# Substitutions in a minibinder against a Flaviflexus primase/polymerase

The target is a bifunctional DNA primase/polymerase from Flaviflexus, possibly a single domain of it. The binder is a helical protein of 64 residues. All structures and binding changes described here come from computation, not measurement.

Target sequence: MNSYDFAKDITTNDEDALTLWQIMTRAHHHEQTTEARLSTIEALKATAHWYAGHGHPVFPCVPGEKRPATAHGFKDATTDRAQIETWWTHIPAANIGLPTGHQFDVIDIDDIAAFDQVIAFVRDGHIPKPIGLATTPRGYHLYIPPTGLGNSTNVIPGVDYRGIGGYVLAAPSRLTNGRNYRWSWTQIGQQ

Starting design: SKYKQYVPTLELALYSKVPFSPDLYKMAIYVVKNADKKDPRFKELVKLMKENTDLFPKELLKII

The two are predicted to dock like this:
């Protein structure tokens, strides 16, 4: 299966398939020309398998972007090693999506002032004990046990909530501006 | 700066009862070595570390 046929299989229309194929082709060229970018690509497939091996479903996102590369978005997320191998073999630079609301929720923090408020909520017992902290291109993702809540924007200034019906990009995903997602610490590999 | 990023990261790890990885330990050393010892937030971090000595290697206690 060539890269265009793969793009068609995972999108809902030919225009999206062509757009995805063009992005995949451009990103693949760029990553092959730098050792740092090659190291990032190798980490993406290995880390996608790492998440899935610990029971966390994954799905590919468009290289350098946040949007899903799958026909049904985050609903296509899986722990199936063969499917994950197929996805990252055809889109080596795909970012890693993790659905929220089932294995964990994510508090999406936009700035340092919002971060201080969230820290106080954790200290005071208003937020369940966190299980991970990642830096993101614009701030932080705080992983917590799932609460049963859905998605909410601006739950306090500078903070979004990612729950049921949502997803996040996970480390070591990277945006086109070169900014990335990195774990500060995590326990999501613990069962 | 690194200091401004590391302090909140360490606070969250301690409140979350996270055993220090090598990366968290390195962050803690950096913060202790670069802190204004009179900064109230740093003093509170040291207090929090002393309340959670089971989360990190005892060698860190020698420098706080």
């Amino acid at each position: 299966m060539n890269s265009y046929d793969f793009a068609k299989d995972i999108t809902t229309n030919d225009e999206d398939a062509l757009t995805l194929w063009q992005i995949m082709t451009r990103a693949h060229h760029h990553e092959q020309t730098t050792e740092a970018r090659l190291s990032t690509i190798e980490a993406l497939k290995a880390t996608a398998h790492w998440y899935a091996g610990h029971g966390h479903p994954v799905f590919p996102c468009v290289p350098g972007e946040k949007r899903p590369a799958t026909a049904h978005g985050f609903k296509d997320a899986t722990t199936d090693r063969a499917q994950i191998e197929t996805w990252w073999t055809h889109i080596p630079a795909a970012n890693i999506g993790l659905p929220t609301g089932h294995q964990f929720d994510v508090i999406d923090i936009d700035d340092i002032a919002a971060f201080d408020q969230v820290i106080a909520f954790v200290r005071d017992g208003h937020i369940p004990k966190p299980i991970g902290l990642a830096t993101t291109p614009r701030g932080y993702h705080l992983y917590i046990p799932p609460t049963g809540l859905g998605n909410s924007t601006n739950v306090i200034p500078g903070v979004d909530y990612r729950g049921i019906g949502g997803y996040v990009l996970a480390a070591p995903s990277r945006l086109t501006n070169g900014r990335n997602y990195r774990w500060s610490w995590t326990q999501i590999g613990q069962q | 700066s690194k200091y401004k990023q590391y302090v909140p990261t360490l606070e969250l790890a301690l409140y979350s009862k996270v055993p220090f990885s090598p990366d968290l330990y390195k962050m803690a050393i950096y913060v202790v070595k670069n802190a204004d010892k009179k900064d109230p937030r740093f003093k509170e971090l040291v207090k929090l570390m002393k309340e959670n000595t089971d989360l990190f290697p005892k060698e860190l206690l020698k420098i706080i």

The binder lays its first helix across a largely hydrophobic surface. Its Pro8 meets target Phe115, Thr9 meets Leu133, Leu12 sits among Phe115, Ile119, Val122 and Leu133, and Tyr15 rests against Ile119 and Arg123. Binder Ala13, Ser16, Val18 and Leu24 gather around target Trp185, while Ser16 also touches Pro130 and Lys17 touches Lys129. From helix 3, binder Arg41 forms a salt bridge with target Asp116.

## Round 1: S16I and Y25F

The S16I/Y25F variant shows poorer predicted binding than the starting design. In helix 1, Ile16 keeps the serine's contacts with target Pro130 and Trp185 and adds Lys129, including a backbone hydrogen bond. In helix 2, Tyr25 has no stable contact, and Phe25 only grazes target Ala27.

The binder shifts, however, separating Leu12 from target Leu133 and Ala13 from Trp185. The bulkier isoleucine may be wedging helix 1 away, though the two substitutions cannot be judged separately.

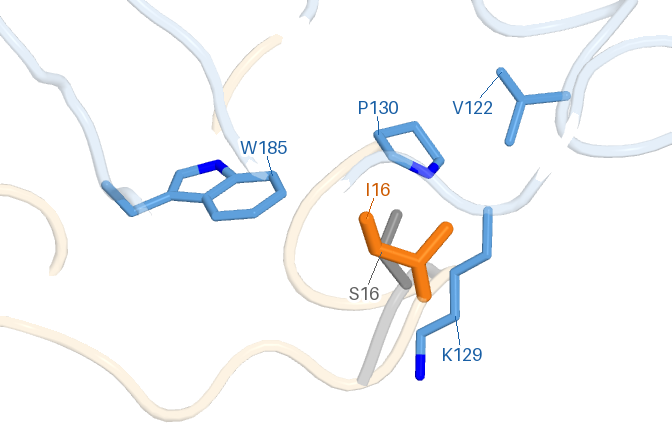
S16I near target Lys129, Pro130 and Trp185, with the old binder overlaid on the new pose, the old side chain gray, the new one orange and target residues blue. These views use one predicted model apiece and draw its polar contacts as dashes; the text follows the consensus of the predictions, so the two can differ.

## Round 2: P19E and R41Y

For P19E with R41Y, the predicted result is a large loss relative to the starting design. No reliable bound arrangement emerges. Loop residue Pro19 only brushes target Gln187, but its ring may help shape the loop. Tyrosine at 41 lacks the positive charge that pairs with target Asp116. Either change could contribute.

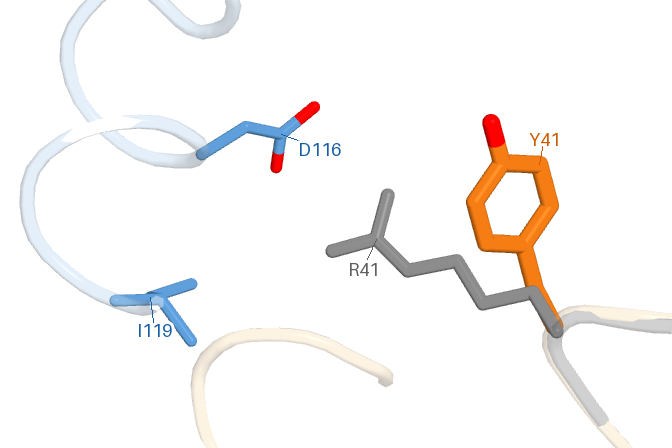
R41Y beside target Asp116 and Ile119, with the variant overlaid on the earlier pose.

## Round 3: R41S

The predicted binding outlook for R41S is strongly negative. Again the binder cannot be placed with confidence, and this time position 41 alone is responsible. Serine is short and neutral, so losing the salt bridge to target Asp116 is a plausible cause, one that also fits the tyrosine variant.

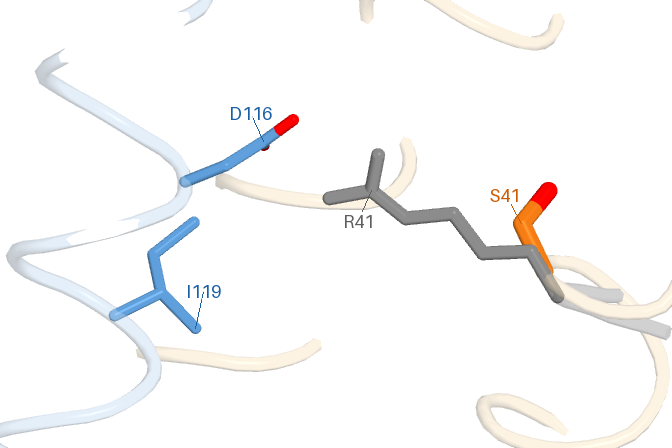
R41S beside target Asp116 and Ile119, with the variant overlaid on the earlier pose.

## Round 4: P8M and Y15D

The P8M/Y15D variant is expected to lose much of its affinity. The model gives no dependable complex. Methionine replaces the proline against target Phe115 with a longer, flexible chain. Aspartate at 15 could in principle pair with target Arg123, but it removes the ring covering Ile119 and puts a charge beside that hydrophobic residue.

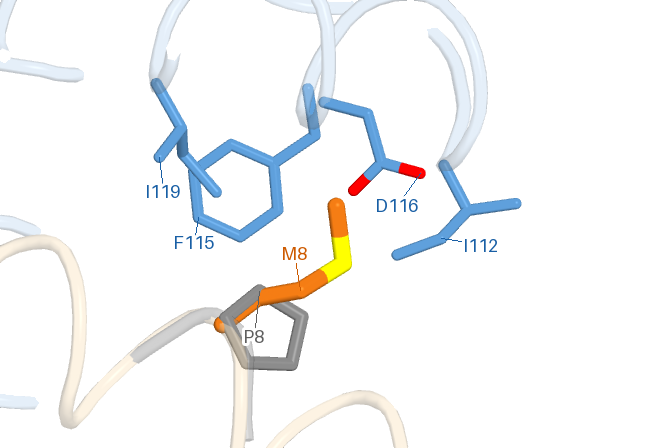
P8M near target Ile112, Phe115, Asp116 and Ile119, with the variant overlaid on the earlier pose.

## Round 5: T9I and A13T

T9I with A13T is predicted to improve binding. Position 9 exchanges threonine's contact with target Leu133 for isoleucine's with Tyr140. Thr13 stays against target Trp185, as alanine does, and adds a hydrogen bond to it.

Both changes look suited to their surroundings: a nonpolar chain meets an aromatic ring, and a small hydroxyl-bearing residue meets a tryptophan. Their shares of the gain are unknown, and both are carried forward.

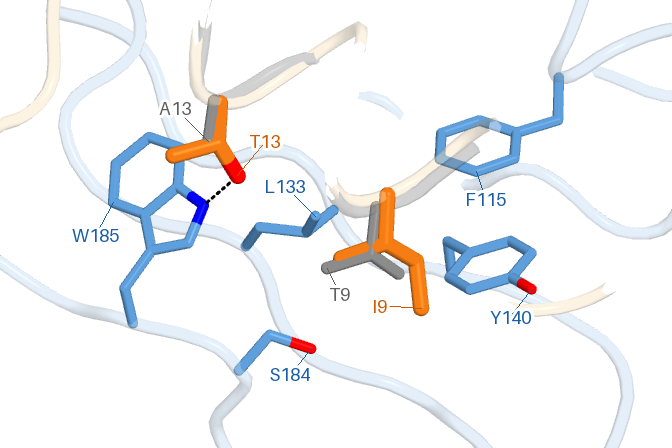
T9I and A13T near target Leu133, Tyr140 and Trp185, with the old binder overlaid on the new pose.

## Round 6: P8A and L12F

The P8A/L12F variant shows much poorer predicted binding than the best design so far. Its placement on the target is uncertain. Before the change, Leu12 is enclosed by target Phe115, Ile119, Val122, Leu133 and Leu142, and a rigid phenyl ring may not fit that pocket. Alanine at 8 also offers Phe115 less surface than proline does.

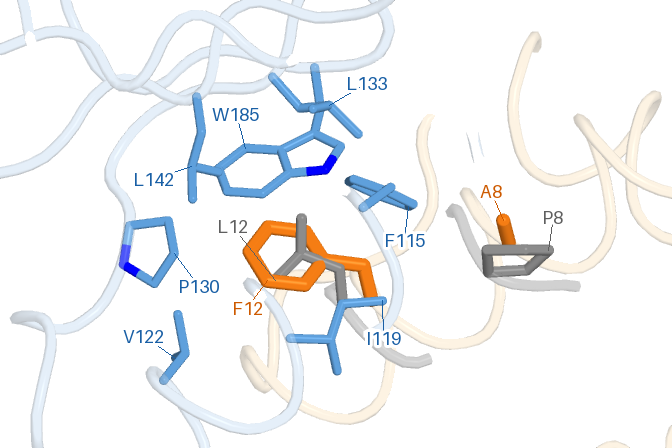
L12F and P8A near target Phe115, Ile119, Val122, Leu133 and Leu142.

## Round 7: S21N

For S21N, the computed result is a gain over the best design so far. Ser21, in the loop before helix 2, has no lasting contact. Asn21 hydrogen-bonds to the backbone of target Ser184, and the binder shifts position. The longer amide side chain presumably reaches a partner that serine cannot, adding an anchor next to Trp185. Asn21 is kept.

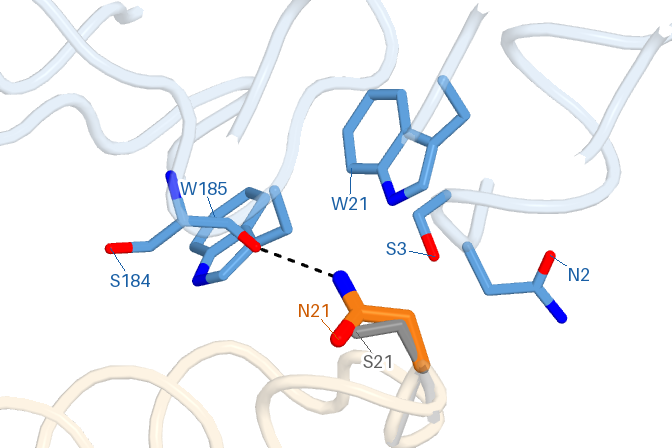
S21N near target Trp21, Ser184 and Trp185, with the old binder overlaid on the new pose.

## Round 8: Y15I and V18R

The predicted outlook for Y15I with V18R is strongly negative. No convincing complex forms in the model. Isoleucine is hydrophobic but may be too short to span target Ile119 and Arg123 as Tyr15 does. In the loop, a long, charged arginine replaces the compact valine against target Trp185. Two existing contacts are altered at once, so neither can be singled out.

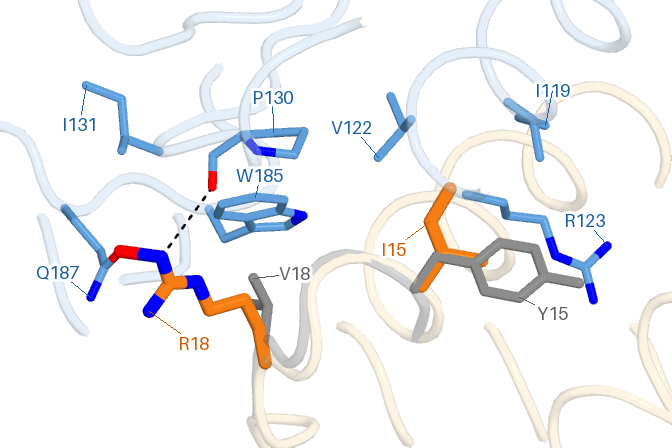
V18R and Y15I near target Ile119, Arg123 and Trp185.

## Round 9: L24A and K26E

The L24A/K26E variant is predicted to lose affinity sharply. It has no trustworthy bound position. Both sites lie in helix 2. Binder Lys26 sits near target Arg26, so glutamate might relieve a repulsion, but any such benefit is hidden here. Alanine at 24 removes most of the side chain that rests on target Trp185, a plausible source of the loss.

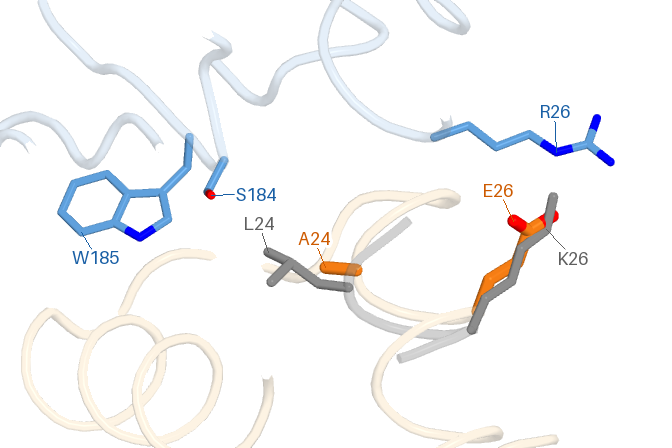
L24A and K26E near target Arg26, Ser184 and Trp185.

## Round 10: P8L and Y15N

P8L with Y15N is expected to impair binding severely. The modelled placement is again unreliable. Leucine keeps a nonpolar group available for target Phe115, whereas the small, polar asparagine is a poor stand-in for the ring against Ile119 and Arg123. Every variant lacking Tyr15 fares badly, which suggests that the ring matters, although each carries a second substitution.

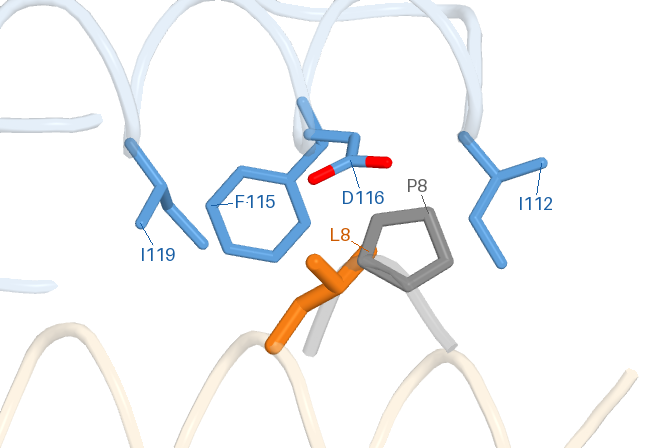
P8L near target Ile112, Phe115, Asp116 and Ile119.

## Round 11: P8G and L24E

The P8G/L24E variant shows poorer predicted binding than the best design so far. Gly8 only skims target Phe115 and Ile119, and Glu24 makes marginal contact with Ser184 and Trp185, so the packing supplied by proline and leucine fades at both sites. Binder Ile9 gains Phe115 and Leu133, and Lys17 gains Lys129, apparently without compensating. As with L24A, the result is consistent with Trp185 favoring a sizeable hydrophobic neighbor.

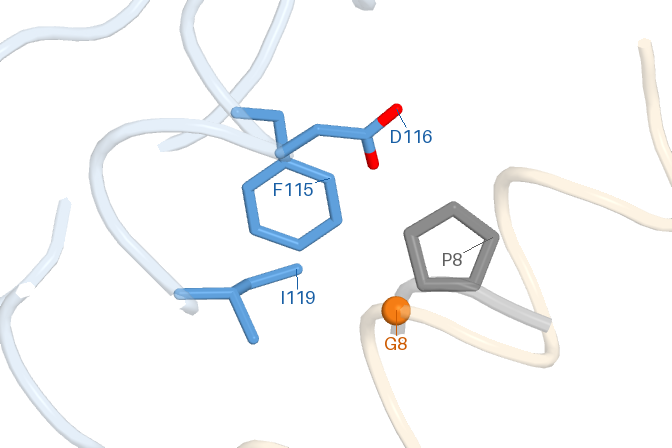
P8G near target Phe115, Asp116 and Ile119.

## Round 12: V18G and K26L

For V18G with K26L, the predicted result is a large loss relative to the best design so far. Gly18 retains only a trace of valine's contact with target Trp185. Leu26 removes the like-charge pairing with target Arg26 and meets Met24.

The binder moves, bringing Pro19 against target Trp185 and Gln187, and Pro22 against Ala27. These additions do not rescue it, perhaps because glycine both uncovers the tryptophan and loosens the loop.

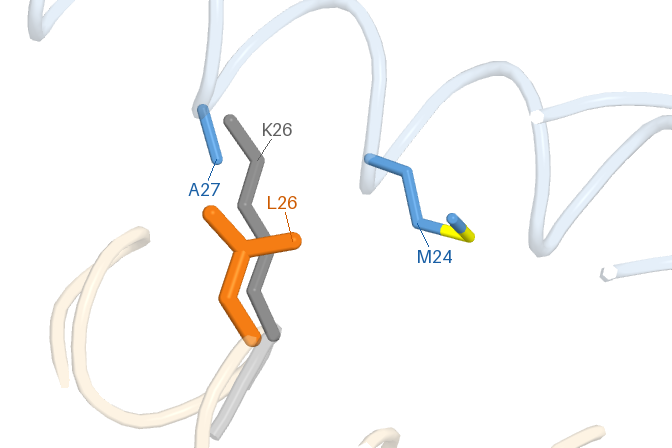
K26L near target Met24 and Ala27, with the old binder overlaid on the new pose.

## Round 13: P8R and L12I

The computed binding outlook for P8R with L12I is positive. Where Pro8 meets target Phe115, Arg8 stretches along Ile112, Phe115 and Ile119 and forms a salt bridge with Asp116. Arginine seems well matched to this spot, with a nonpolar stem for the hydrophobic surface and a charged tip for the acid.

Ile12 keeps target Phe115, Ile119 and Val122 and trades Leu133 for Leu142, while binder Ile9 picks up Leu133. Binder Glu11 now lies near Asp116, a possible repulsion. Both substitutions are carried forward.

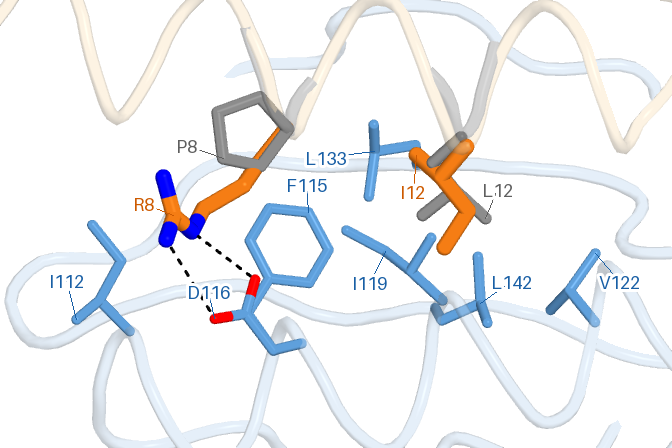
L12I and P8R among target Ile112, Phe115, Asp116, Ile119, Val122 and Leu142.

## Round 14: K4E and E44D

The K4E/E44D variant is expected to roughly keep the affinity of the best design so far. Lys4 in helix 1 only brushes target Ile112, and Glu4 has no persistent contact. Position 44 in helix 3 stays clear of the target with either acid. These sites appear peripheral, and neither substitution is kept.

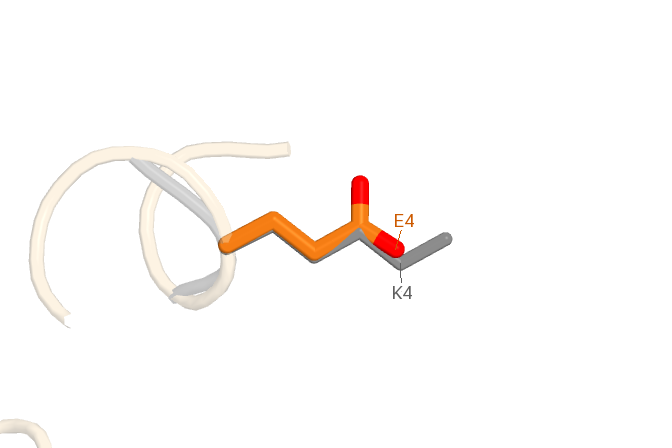
K4E, with the old binder overlaid on the new pose and no target residue close enough to draw.

## Round 15: R8T

R8T is predicted to impair binding greatly. Thr8 still touches target Ile112, Phe115 and Ile119, and binder Ile12 gains Pro130, but the salt bridge to Asp116 becomes a hydrogen bond from a neutral group. This lone substitution shows that Arg8 matters in this design, most likely through its charge and reach, which may also offset nearby binder Glu11.

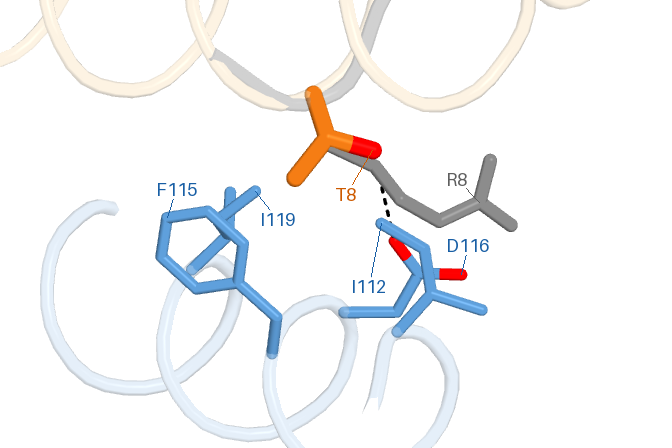
R8T near target Ile112, Phe115, Asp116 and Ile119.

## The final design

The best design overall comes from round 13 and carries P8R, T9I, L12I, A13T and S21N. It is predicted to bind far better than the starting design, with a confidently modelled interface that also includes binder Pro22 against target Trp21.

Final sequence: SKYKQYVRILEITLYSKVPFNPDLYKMAIYVVKNADKKDPRFKELVKLMKENTDLFPKELLKII

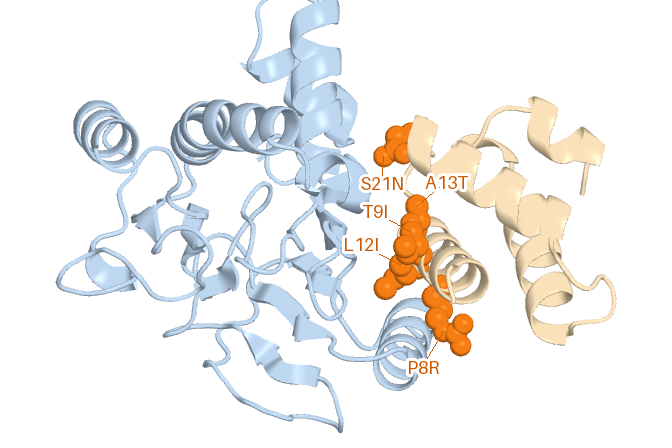
The final complex, with the target pale blue, the binder pale orange and side chains that differ from the start as orange spheres.

## What this target wants

The predictions favor positive charge at target Asp116, supplied by binder Arg8 and Arg41. This is the firmest lesson, since replacing either alone with a small neutral residue brings a large predicted loss.

On the hydrophobic surface from target Phe115 to Leu142, they favor branched aliphatic side chains at binder positions 9 and 12, with tyrosine at 15 spanning Ile119 and Arg123. Around target Trp185, they favor threonine at 13, a small serine at 16, hydrophobic Val18 and Leu24, and asparagine at 21 to reach the Ser184 backbone.

Apart from neutralizing the arginines, the changes to avoid are an aromatic ring at 12, extra bulk at 16, loss of the ring at 15, and very small or charged residues at 18 and 24. These cautions are more tentative because they rest on paired substitutions.